# Designing a Minibinder Against a Streptomycetaceae Acyl-ACP Hydrolase

The target is medium-chain acyl-[acyl-carrier-protein] hydrolase from Streptomycetaceae.

Target sequence: MEQVTSEEARLLRRYGPGHRQVAVCFHHAGGGMSSYRGWADRLRTHVDVVLVQLKGREDRTAEPLTDDLGELAVRIARGICEMPYDEILLVGHSMGATVAWAVADAMWAVYRRRARVVLSAQAPPPYTDQVGRQPPPADHDRPAEDPGACGDTLTSAADAFHARLLAADLAWMAREFPALVPRPLPVDVHCLAADRDPLLAPGDMAGWASLTTRRFSRRTVPGGHMYLLTNPEPVLDLVGELAVHGTTDRVIGVVH

Starting binder sequence: MDDEREEFIIDLYLLLYAAYLARMRAKITGNEDLLQDAFEDFKDEYDEFTRDYGLDDDDDDDEDLREVVEEFFESFEDDDDDD

Predicted complex (target, then binder):
């Protein structure tokens, strides 16, 4: 059994002590399963963790990400629904939030399974509020230049490689995300946005309320767009709360 | 040292993401002139980025990064949704 190297095994990396609840984590553009390093250990009391590893990154660099989003979502939904879990939490950040939503849609449409979704730093389709953002100028926090470092570049060969991965992911998003048709799902939706995210104001996630017929919550956290990498505690706490209460309890996280 | 590198990576991310957002906006609104406007803004933002971080055309790694960034933005001019 250990010799299975299927696409599913490469796409879905499963960790944990064998709980009946799982958190499935979806990385941002340019990231990978390493973006959730340590989460399985942090959550091990309550849930197993599945890390989604899309093509093109880390141990999948030889496989370009060219998947149709709808087909990818069905493939992930099938893999998760075949696992022995009663409760499924989908957790996504930025690009990963939209992929997580597509998976929640596929789980309901194809398998009649409800996920609960935790969506971070991503406006709902059709993304109207988010696409109007401009990033702040790069020099707003820069201290006076160090003359000894002025001619010394910060780049390395790894930076061009990382930039190429990020660019490929953003190009994939530009092709696939406009086709995602928003529709209400009977799934709980919990949103987080950072208060200093230059790419998304916290209010830009309000539209997610119209895409659920069940519970909706929205909270603001300190940080920028990539807050999850440096301060994952708000999302980890929410996932822990949802796991403890399960499907029979309500999660009361509305403060706005 | 790690703070300077994190700032560089974040600024690079924001630069590329801004181009993506411009492409999405043009696509959603059906107004391709928005992409041309964003292209000029991107050119200015990239020039500032290279000055802020001291990127040098004679450095092979800096040239490789420039090629990635330029190819990415140009890919949106060819990213025609003829489906």
């Amino acid at each position: 059994m250990e010799q299975v190297t299927s696409e599913e095994a490469r796409l879905l990396r499963r960790y944990g002590p064998g709980h009946r609840q799982v958190a499935v984590c979806f990385h941002h553009a340019g990231g990978g399963m390493s973006s959730y390093r340590g989460w399985a250990d942090r959550l091990r009391t309550h849930v197993d963790v599945v890390l989604v590893q899309l093509k093109g990154r880390e141990d999948r660099t030889a496989e370009p990400l060219t998947d149709d989003l709808g087909e990818l979502a069905v493939r992930i939904a099938r893999g998760i629904c075949e696992m022995p879990y009663d409760e499924i939490l989908l957790v996504g950040h930025s690009m990963g939030a939209t992929v997580a939503w597509a998976v929640a849609d596929a789980m309901w449409a194809v398998y009649r399974r409800r996920a609960r979704v935790v969506l971070s730093a991503q406006a709902p389709p059709p993304y109207t509020d988010q696409v109007g953002r401009q990033p702040p100028p790069a020099d707003h926090d820069r201290p006076a230049e160090d003359p000894g470092a002025c001619g010394d570049t910060l780049t390395s060969a790894a930076d061009a490689f990382h930039a190429r991965l990020l660019a490929a992911d953003l190009a994939w998003m530009a092709r696939e995300f406009p086709a995602l048709v928003p529709r209400p799902l009977p799934v709980d939706v919990h949103c987080l946005a950072a208060d200093r995210d230059p790419l998304l104001a916290p209010g830009d996630m309000a539209g997610w309320a119209s895409l659920t017929t069940r519970r909706f919550s929205r909270r603001t956290v300190p940080g920028g767009h990539m807050y999850l990498l440096t301060n994952p505690e708000p999302v980890l706490d929410l996932v822990g709360e949802l796991a403890v209460h399960g499907t029979t309890d309500r999660v009361i996280g509305v403060v706005h | 040292m790690d703070d300077e590198r994190e700032e560089f990576i974040i600024d690079l991310y924001l630069l590329l993401y801004a181009a993506y957002l411009a492409r999405m906006r043009a696509k959603i609104t059906g107004n391709e002139d928005l992409l041309q406007d964003a292209f000029e803004d991107f050119k200015d933002e990239y020039d500032e980025f290279t000055r802020d971080y001291g990127l040098d055309d004679d450095d092979d790694d800096d040239e490789d990064l420039r090629e990635v960034v330029e190819e990415f933005f140009e890919s949106f001019e060819d990213d025609d949704d003829d489906d």

The effects described here, structures and binding changes alike, are computed by a structure prediction model rather than measured, and real binding may differ.

## Around Leu154, Thr155 and Asp159

The first mutant carried p.Arg5Val, near the start of the binder's helix 1. In the starting design, the Arg5 side chain made a hydrogen bond to the backbone of the target's Leu154 and a salt bridge with the target's Asp159. p.Arg5Val, within the binding region of the binder, was predicted to disfavor binding to the target strongly, so the starting design remained the current lead. Val5 kept no steady contact with the target, and binder Phe8 lost its packing on Thr155. The likely reason is that valine, uncharged and nonpolar, cannot replace either polar interaction.

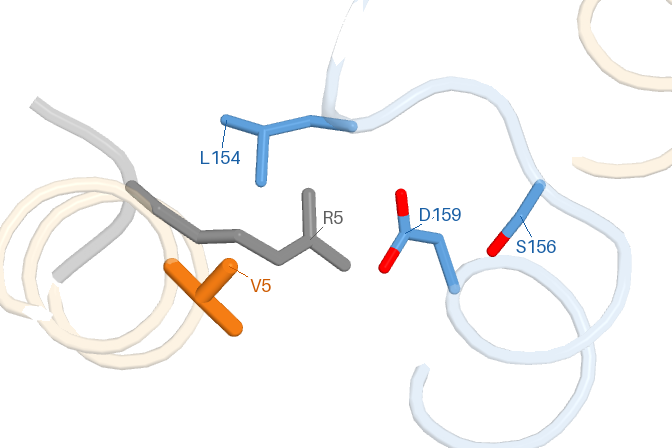
Close-up of p.Arg5Val near target residues Leu154, Ser156 and Asp159, with the old side chain in gray, the new one in orange and the target's residues in blue. Here and below, any dashes link polar atoms that lie close in one sampled model; a bond that most other predictions lack is treated as absent in the text.

The next mutant tested p.Asp62Gln, on the binder's helix 3. Asp62 had hydrogen-bonded to the target's Thr155 and packed against it. Predicted affinity for p.Asp62Gln showed a plain decline from the current lead, which stayed in place. Gln62 still packed on Thr155, but the hydrogen bond was gone, and so was Arg5's bond to the backbone of Leu154. Glutamine is polar too, but longer and uncharged, and it probably did not fit this spot as well as the compact aspartate.

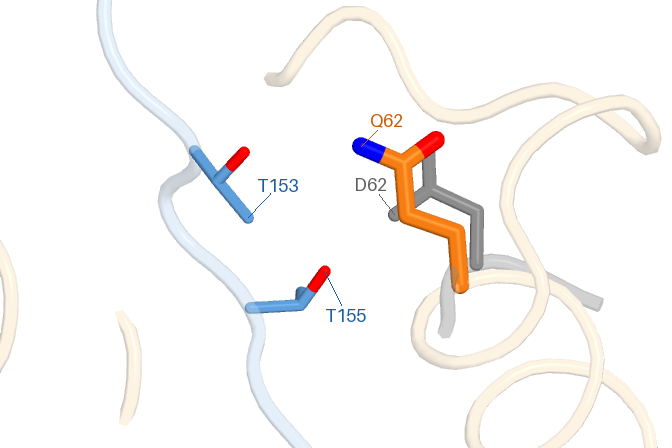
Close-up of p.Asp62Gln beside target residues Thr153 and Thr155.

## The far end of helix 1, near Val131

Two edits came together in the next mutant, p.Leu21Ala + p.Ile28Leu, both toward the far end of helix 1. Leu21 and Ile28 had each packed on the target's Val131. The predicted outcome of the pair for engagement of the target was a large loss, and neither edit was kept. Ala21 touched Pro135 instead of Val131, while Leu28 held Val131 and added Thr128. Elsewhere, Lys27 lost its hydrogen bond to the backbone of the target's Ala174. Alanine's smaller side chain offers less greasy surface, which may have contributed, but the two edits were never separated.

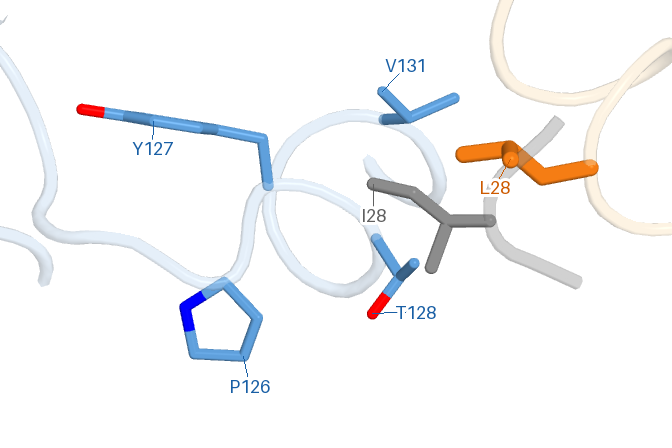
Close-up of p.Ile28Leu near target residues Pro126, Tyr127, Thr128 and Val131.

## Back to the Leu154 end

Next came p.Phe8Val, one helical turn on from Arg5. Phe8 had packed on the target's Leu154, Thr155 and Asp159. The predicted change in binding for p.Phe8Val was a large decrease, and Phe8 stayed in the lead. Val8 reached only Leu154. Arg5 also lost its hydrogen bond to that residue's backbone, and Asp62 lost its bond to Thr155. Valine is smaller than phenylalanine and has no ring, so it probably covered too little of this patch.

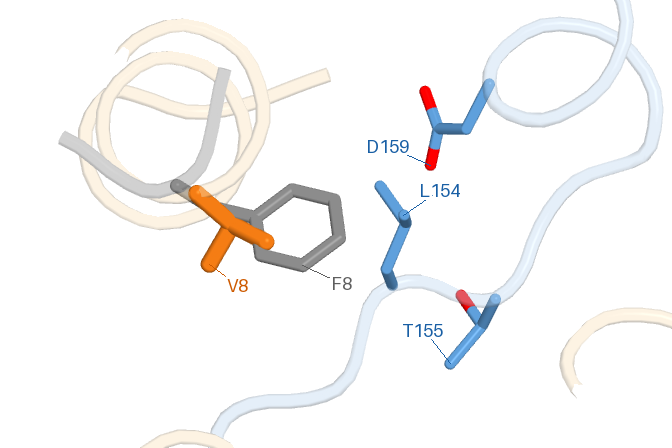
Close-up of p.Phe8Val near target residues Leu154, Thr155 and Asp159.

The following mutant paired p.Asp11His on helix 1 with p.Asp62Phe on helix 3. Asp11 had packed on the target's Ala138, and Asp62 had both bonded to and packed on Thr155. In the presence of p.Asp11His + p.Asp62Phe, predicted binding to the target appeared greatly diminished, and the lead did not change. His11 moved over to Arg142, while Phe62 made only marginal contact with Leu154. A phenylalanine side chain cannot form the hydrogen bond that Asp62 had made, a plausible part of the loss, although the share due to His11 is unknown.

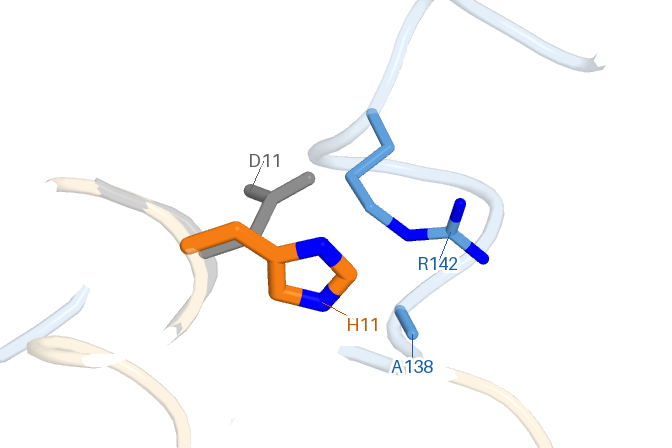
Close-up of p.Asp11His near target residues Ala138 and Arg142.

Another pair, p.Tyr53Gln + p.Gly54Met, fell where helix 2 gives way to a loop. Tyr53 had packed on the target's Leu154, whereas Gly54 had no steady contact. The double mutant's engagement with the target was predicted to fade markedly, and both original residues were retained. Neither Gln53 nor Met54 settled against the target, and the whole binder shifted in its modelled pose. Phe8 lost both Leu154 and Thr155, and Leu14 lost Pro198. Losing the aromatic ring at position 53 may have weakened the hold on Leu154, but the pair cannot be split.

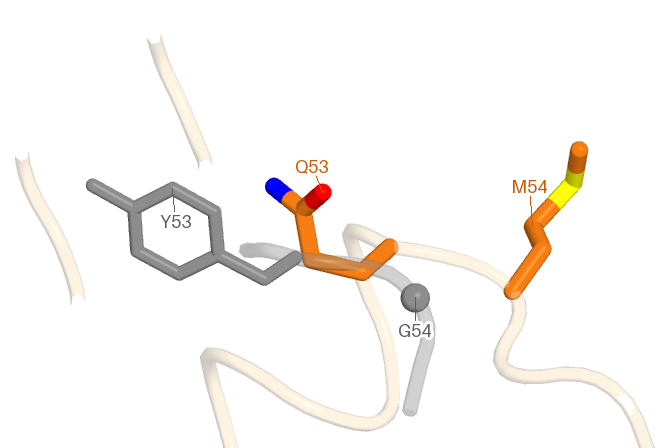
Close-up of p.Tyr53Gln + p.Gly54Met, with the old binder laid onto the new pose and no target residue near enough to be drawn.

Helix 3 was edited twice at once in p.Asp61Ala + p.Val68Asp. Asp61 had packed on the target's Thr155 and Ser156 and hydrogen-bonded to the backbone of Ala157, while Val68 had packed on Ala163 and Arg164. The combination, within the binding region of the binder, was predicted to disfavor binding to the target, a plain step down that left the lead as it was. Ala61 scarcely met Ala160. Asp68 did form a salt bridge with Arg164, yet Arg5 and Asp62 both lost hydrogen bonds. Alanine's side chain cannot make Asp61's bond, so the new charge pair may not have made up for what went missing.

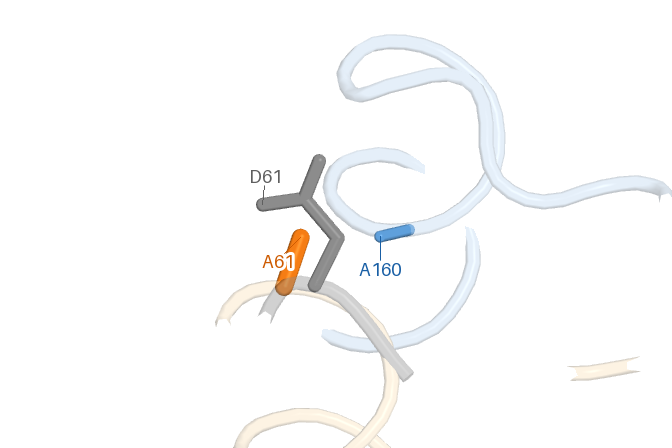
Close-up of p.Asp61Ala near target residue Ala160, with the old binder laid onto the new pose.

Position 8 was then revisited with p.Phe8Tyr, which kept the ring and added a hydroxyl. The residue being replaced was again the Phe8 that packed on Leu154, Thr155 and Asp159. Predicted affinity for p.Phe8Tyr showed a decline from the current lead, plain but less severe than with valine, and phenylalanine stayed. Tyr8 packed only on Asp159, and Arg5 once more lost its bond to the backbone of Leu154. The added polar group perhaps suits the greasy contact with Leu154 less well.

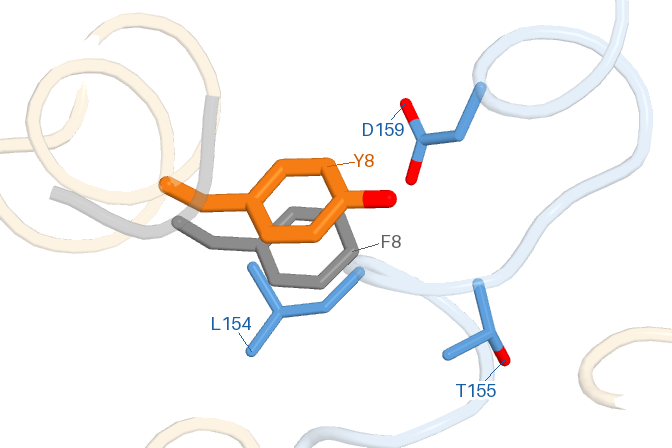
Close-up of p.Phe8Tyr near target residues Leu154, Thr155 and Asp159.

## The Arg142 side

The mutant p.Glu7Arg reversed a charge on helix 1. Glu7 had made no steady contact with the target. The predicted outcome of p.Glu7Arg for engagement of the target was no real change, and the edit was not carried forward. Arg7 packed on the target's Arg142, placing two positive charges close together. New contacts appeared elsewhere, from Glu45 to Pro137 and from Asp61 to Ala157. The like charges would be expected to repel, which may have offset whatever the extra contacts offered.

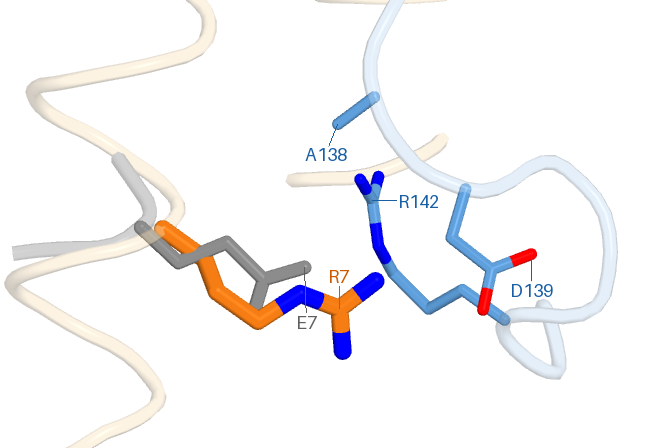
Close-up of p.Glu7Arg near target residues Ala138, Asp139 and Arg142.

## The middle of helix 1, from Pro198 to Met173

p.Leu14Glu came next, at a position where leucine had packed on the target's Pro198 and Leu199. The predicted change in binding for p.Leu14Glu was a clear increase, and this mutant became the current lead, so every later edit was made with Glu14 in place. Glu14 still packed on Pro198 and Leu199, so its own contacts do not explain the gain. Nearby, Tyr13 now packed on His28, and Tyr17 added a hydrogen bond to Gln122 and packing on Met173. Those neighboring contacts may account for some of the improvement.

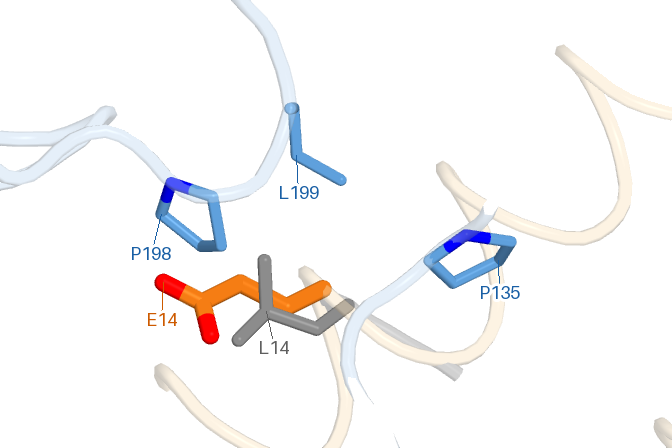
Close-up of p.Leu14Glu near target residues Pro135, Pro198 and Leu199.

p.Ile10Lys followed, also on helix 1. Ile10 had no steady contact with the target. In the presence of p.Ile10Lys, predicted binding to the target appeared essentially unaffected, and the Glu14 design stayed in front. Lys10 made no steady contact either. Glu4 picked up Leu154 while Phe8 let go of Thr155, a small exchange. A position that does not touch the target would be expected to have little direct influence.

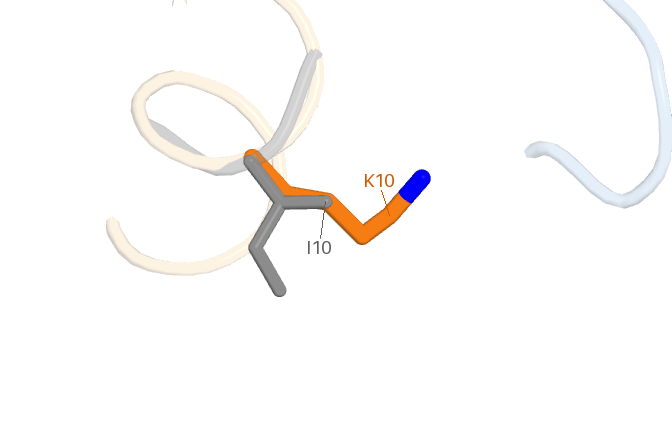
Close-up of p.Ile10Lys, with no target residue near enough to be drawn.

The mutant p.Tyr17Arg changed a residue that was well engaged in the current lead. Tyr17 hydrogen-bonded to the target's Ser94 and Gln122 and packed on Leu170, Met173 and Leu199. The Tyr17Arg variant's engagement with the target was predicted to fade by a wide margin, and tyrosine was kept. Arg17 formed a salt bridge with Asp197 and a hydrogen bond to His225, and it still packed on Leu199. It lost Leu170 and Met173, however, and a charged side chain is probably a poor stand-in for an aromatic one against such nonpolar residues.

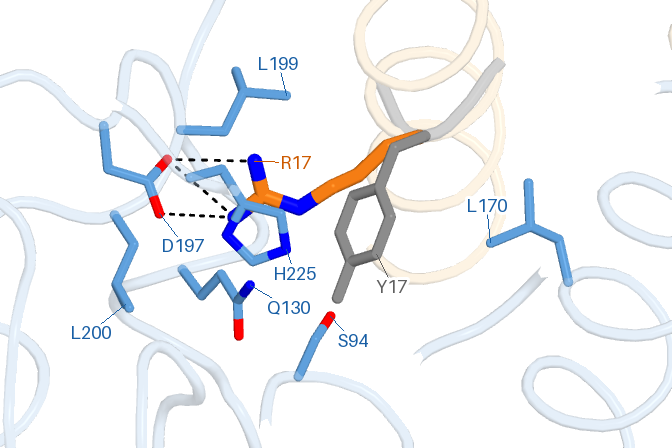
Close-up of p.Tyr17Arg near target residues Ser94, Gln130, Leu170, Asp197, Leu199, Leu200 and His225.

One turn further along, p.Tyr20Lys replaced an aromatic residue that had packed on the target's Leu170, Met173 and Ala174. p.Tyr20Lys, within the binding region of the binder, was predicted to disfavor binding to the target heavily, and the lead held. The model could not place this mutant against the target with any confidence, so there are no new contacts to interpret. Exchanging a broad ring for a charged chain beside nonpolar residues is a likely cause.

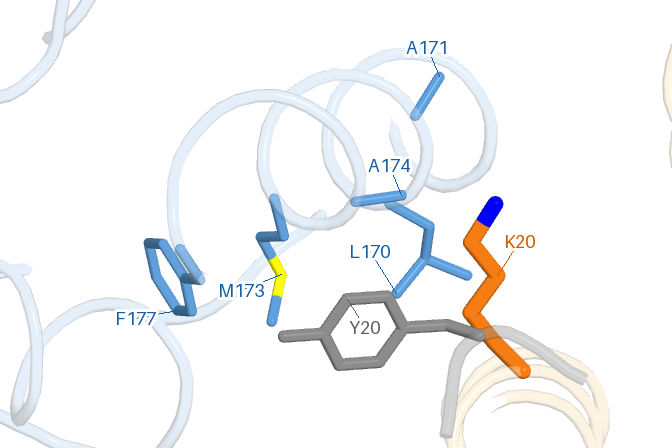
Close-up of p.Tyr20Lys near target residues Leu170, Ala171, Met173, Ala174 and Phe177.

## Helix 3 along Ala160 to Leu170

p.Glu48Asp + p.Leu65Phe joined a conservative edit on helix 2 to a larger side chain on helix 3. Glu48 had no steady contact, and Leu65 only grazed the target's Thr155, Asp159, Ala160 and Ala163. Predicted affinity for the pair showed a plain decline from the current lead, and neither edit was adopted. Phe65 packed more firmly on Asp159, Ala160 and Ala163, but Phe8 moved off Leu154 and onto Asp159. The bulkier ring may have disturbed its surroundings, though the two edits were not tested apart.

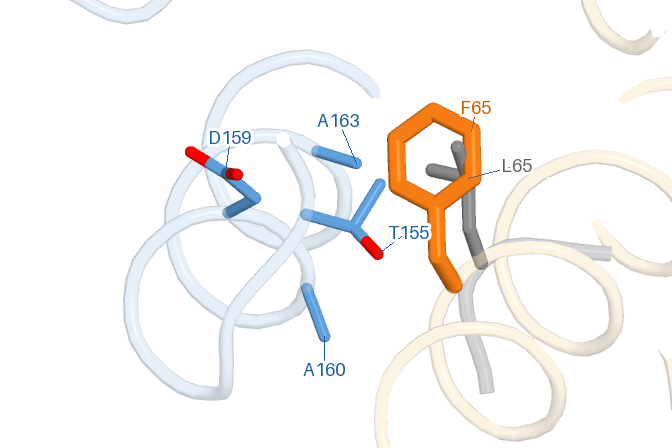
Close-up of p.Leu65Phe near target residues Thr155, Asp159, Ala160 and Ala163.

The last mutant combined p.Ala18Arg on helix 1 with p.Phe72Tyr on helix 3. Ala18 had packed on the target's Pro135, and Phe72 on Ala167 and Leu170. The predicted outcome of p.Ala18Arg + p.Phe72Tyr for engagement of the target was a clear improvement, and both edits were taken up. Arg18 kept Pro135 and added Leu199, as its longer side chain might allow. Tyr72 retained both of its predecessor's contacts, while Tyr17 gave up its hydrogen bond to Gln122. How the gain divides between the two edits is unknown.

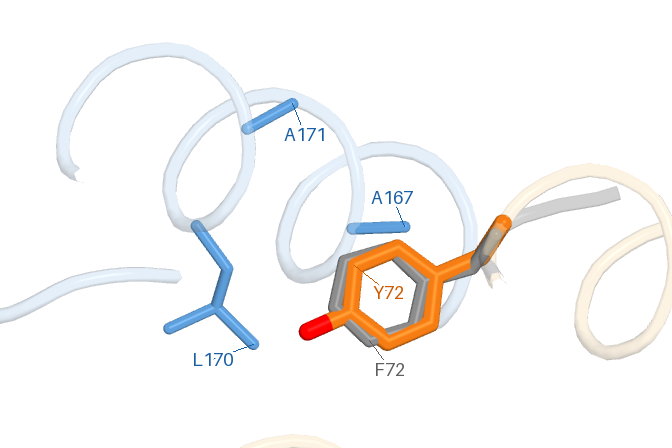
Close-up of p.Phe72Tyr near target residues Ala167, Leu170 and Ala171.

## The final design

The best design overall was this last mutant, which differs from the start by p.Leu14Glu, p.Ala18Arg and p.Phe72Tyr. It is predicted to bind better than the starting design.

Final binder sequence: MDDEREEFIIDLYELLYRAYLARMRAKITGNEDLLQDAFEDFKDEYDEFTRDYGLDDDDDDDEDLREVVEEYFESFEDDDDDD

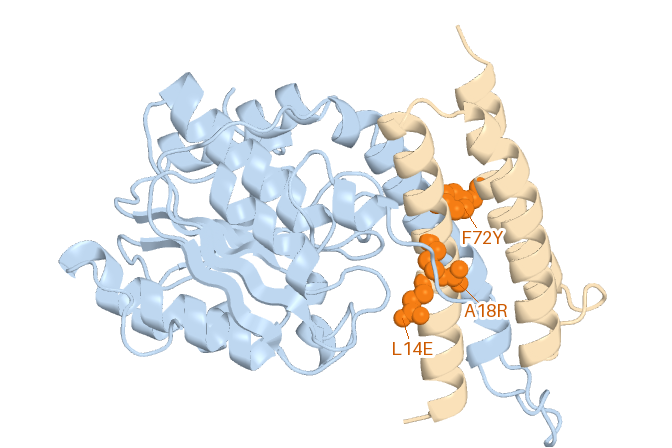
The whole final complex, with the target in pale blue, the binder in pale orange and the side chains that differ from the start, Glu14, Arg18 and Tyr72, as orange spheres.

## What this target wants from a binder

The predictions favor a helix 1 that carries most of the interface. At its start, position 5 favors a positively charged arginine for Asp159 and the backbone of Leu154; valine was much worse. Position 8 favors phenylalanine over both valine and tyrosine, which suggests a need for a ring without an added polar group.

Farther along, positions 17 and 20 favor tyrosine against Leu170 and Met173, and a positive charge at either was strongly disfavored, even where it found a salt bridge. Glutamate is favored over leucine at position 14, for reasons its own contacts leave open. Arginine at 18 and tyrosine at 72 are supported only as a pair.

On helix 3, the predictions favor keeping Asp62, which bonds to Thr155; glutamine was worse there, and phenylalanine was much worse in a mutant that also changed position 11. Asp61, Val68, Tyr53 and Leu21 also look worth keeping, with less certainty, since each was changed only alongside another residue. Positions 7 and 10 tolerated a positive charge without gain, so they seem less pressing places to look for improvement.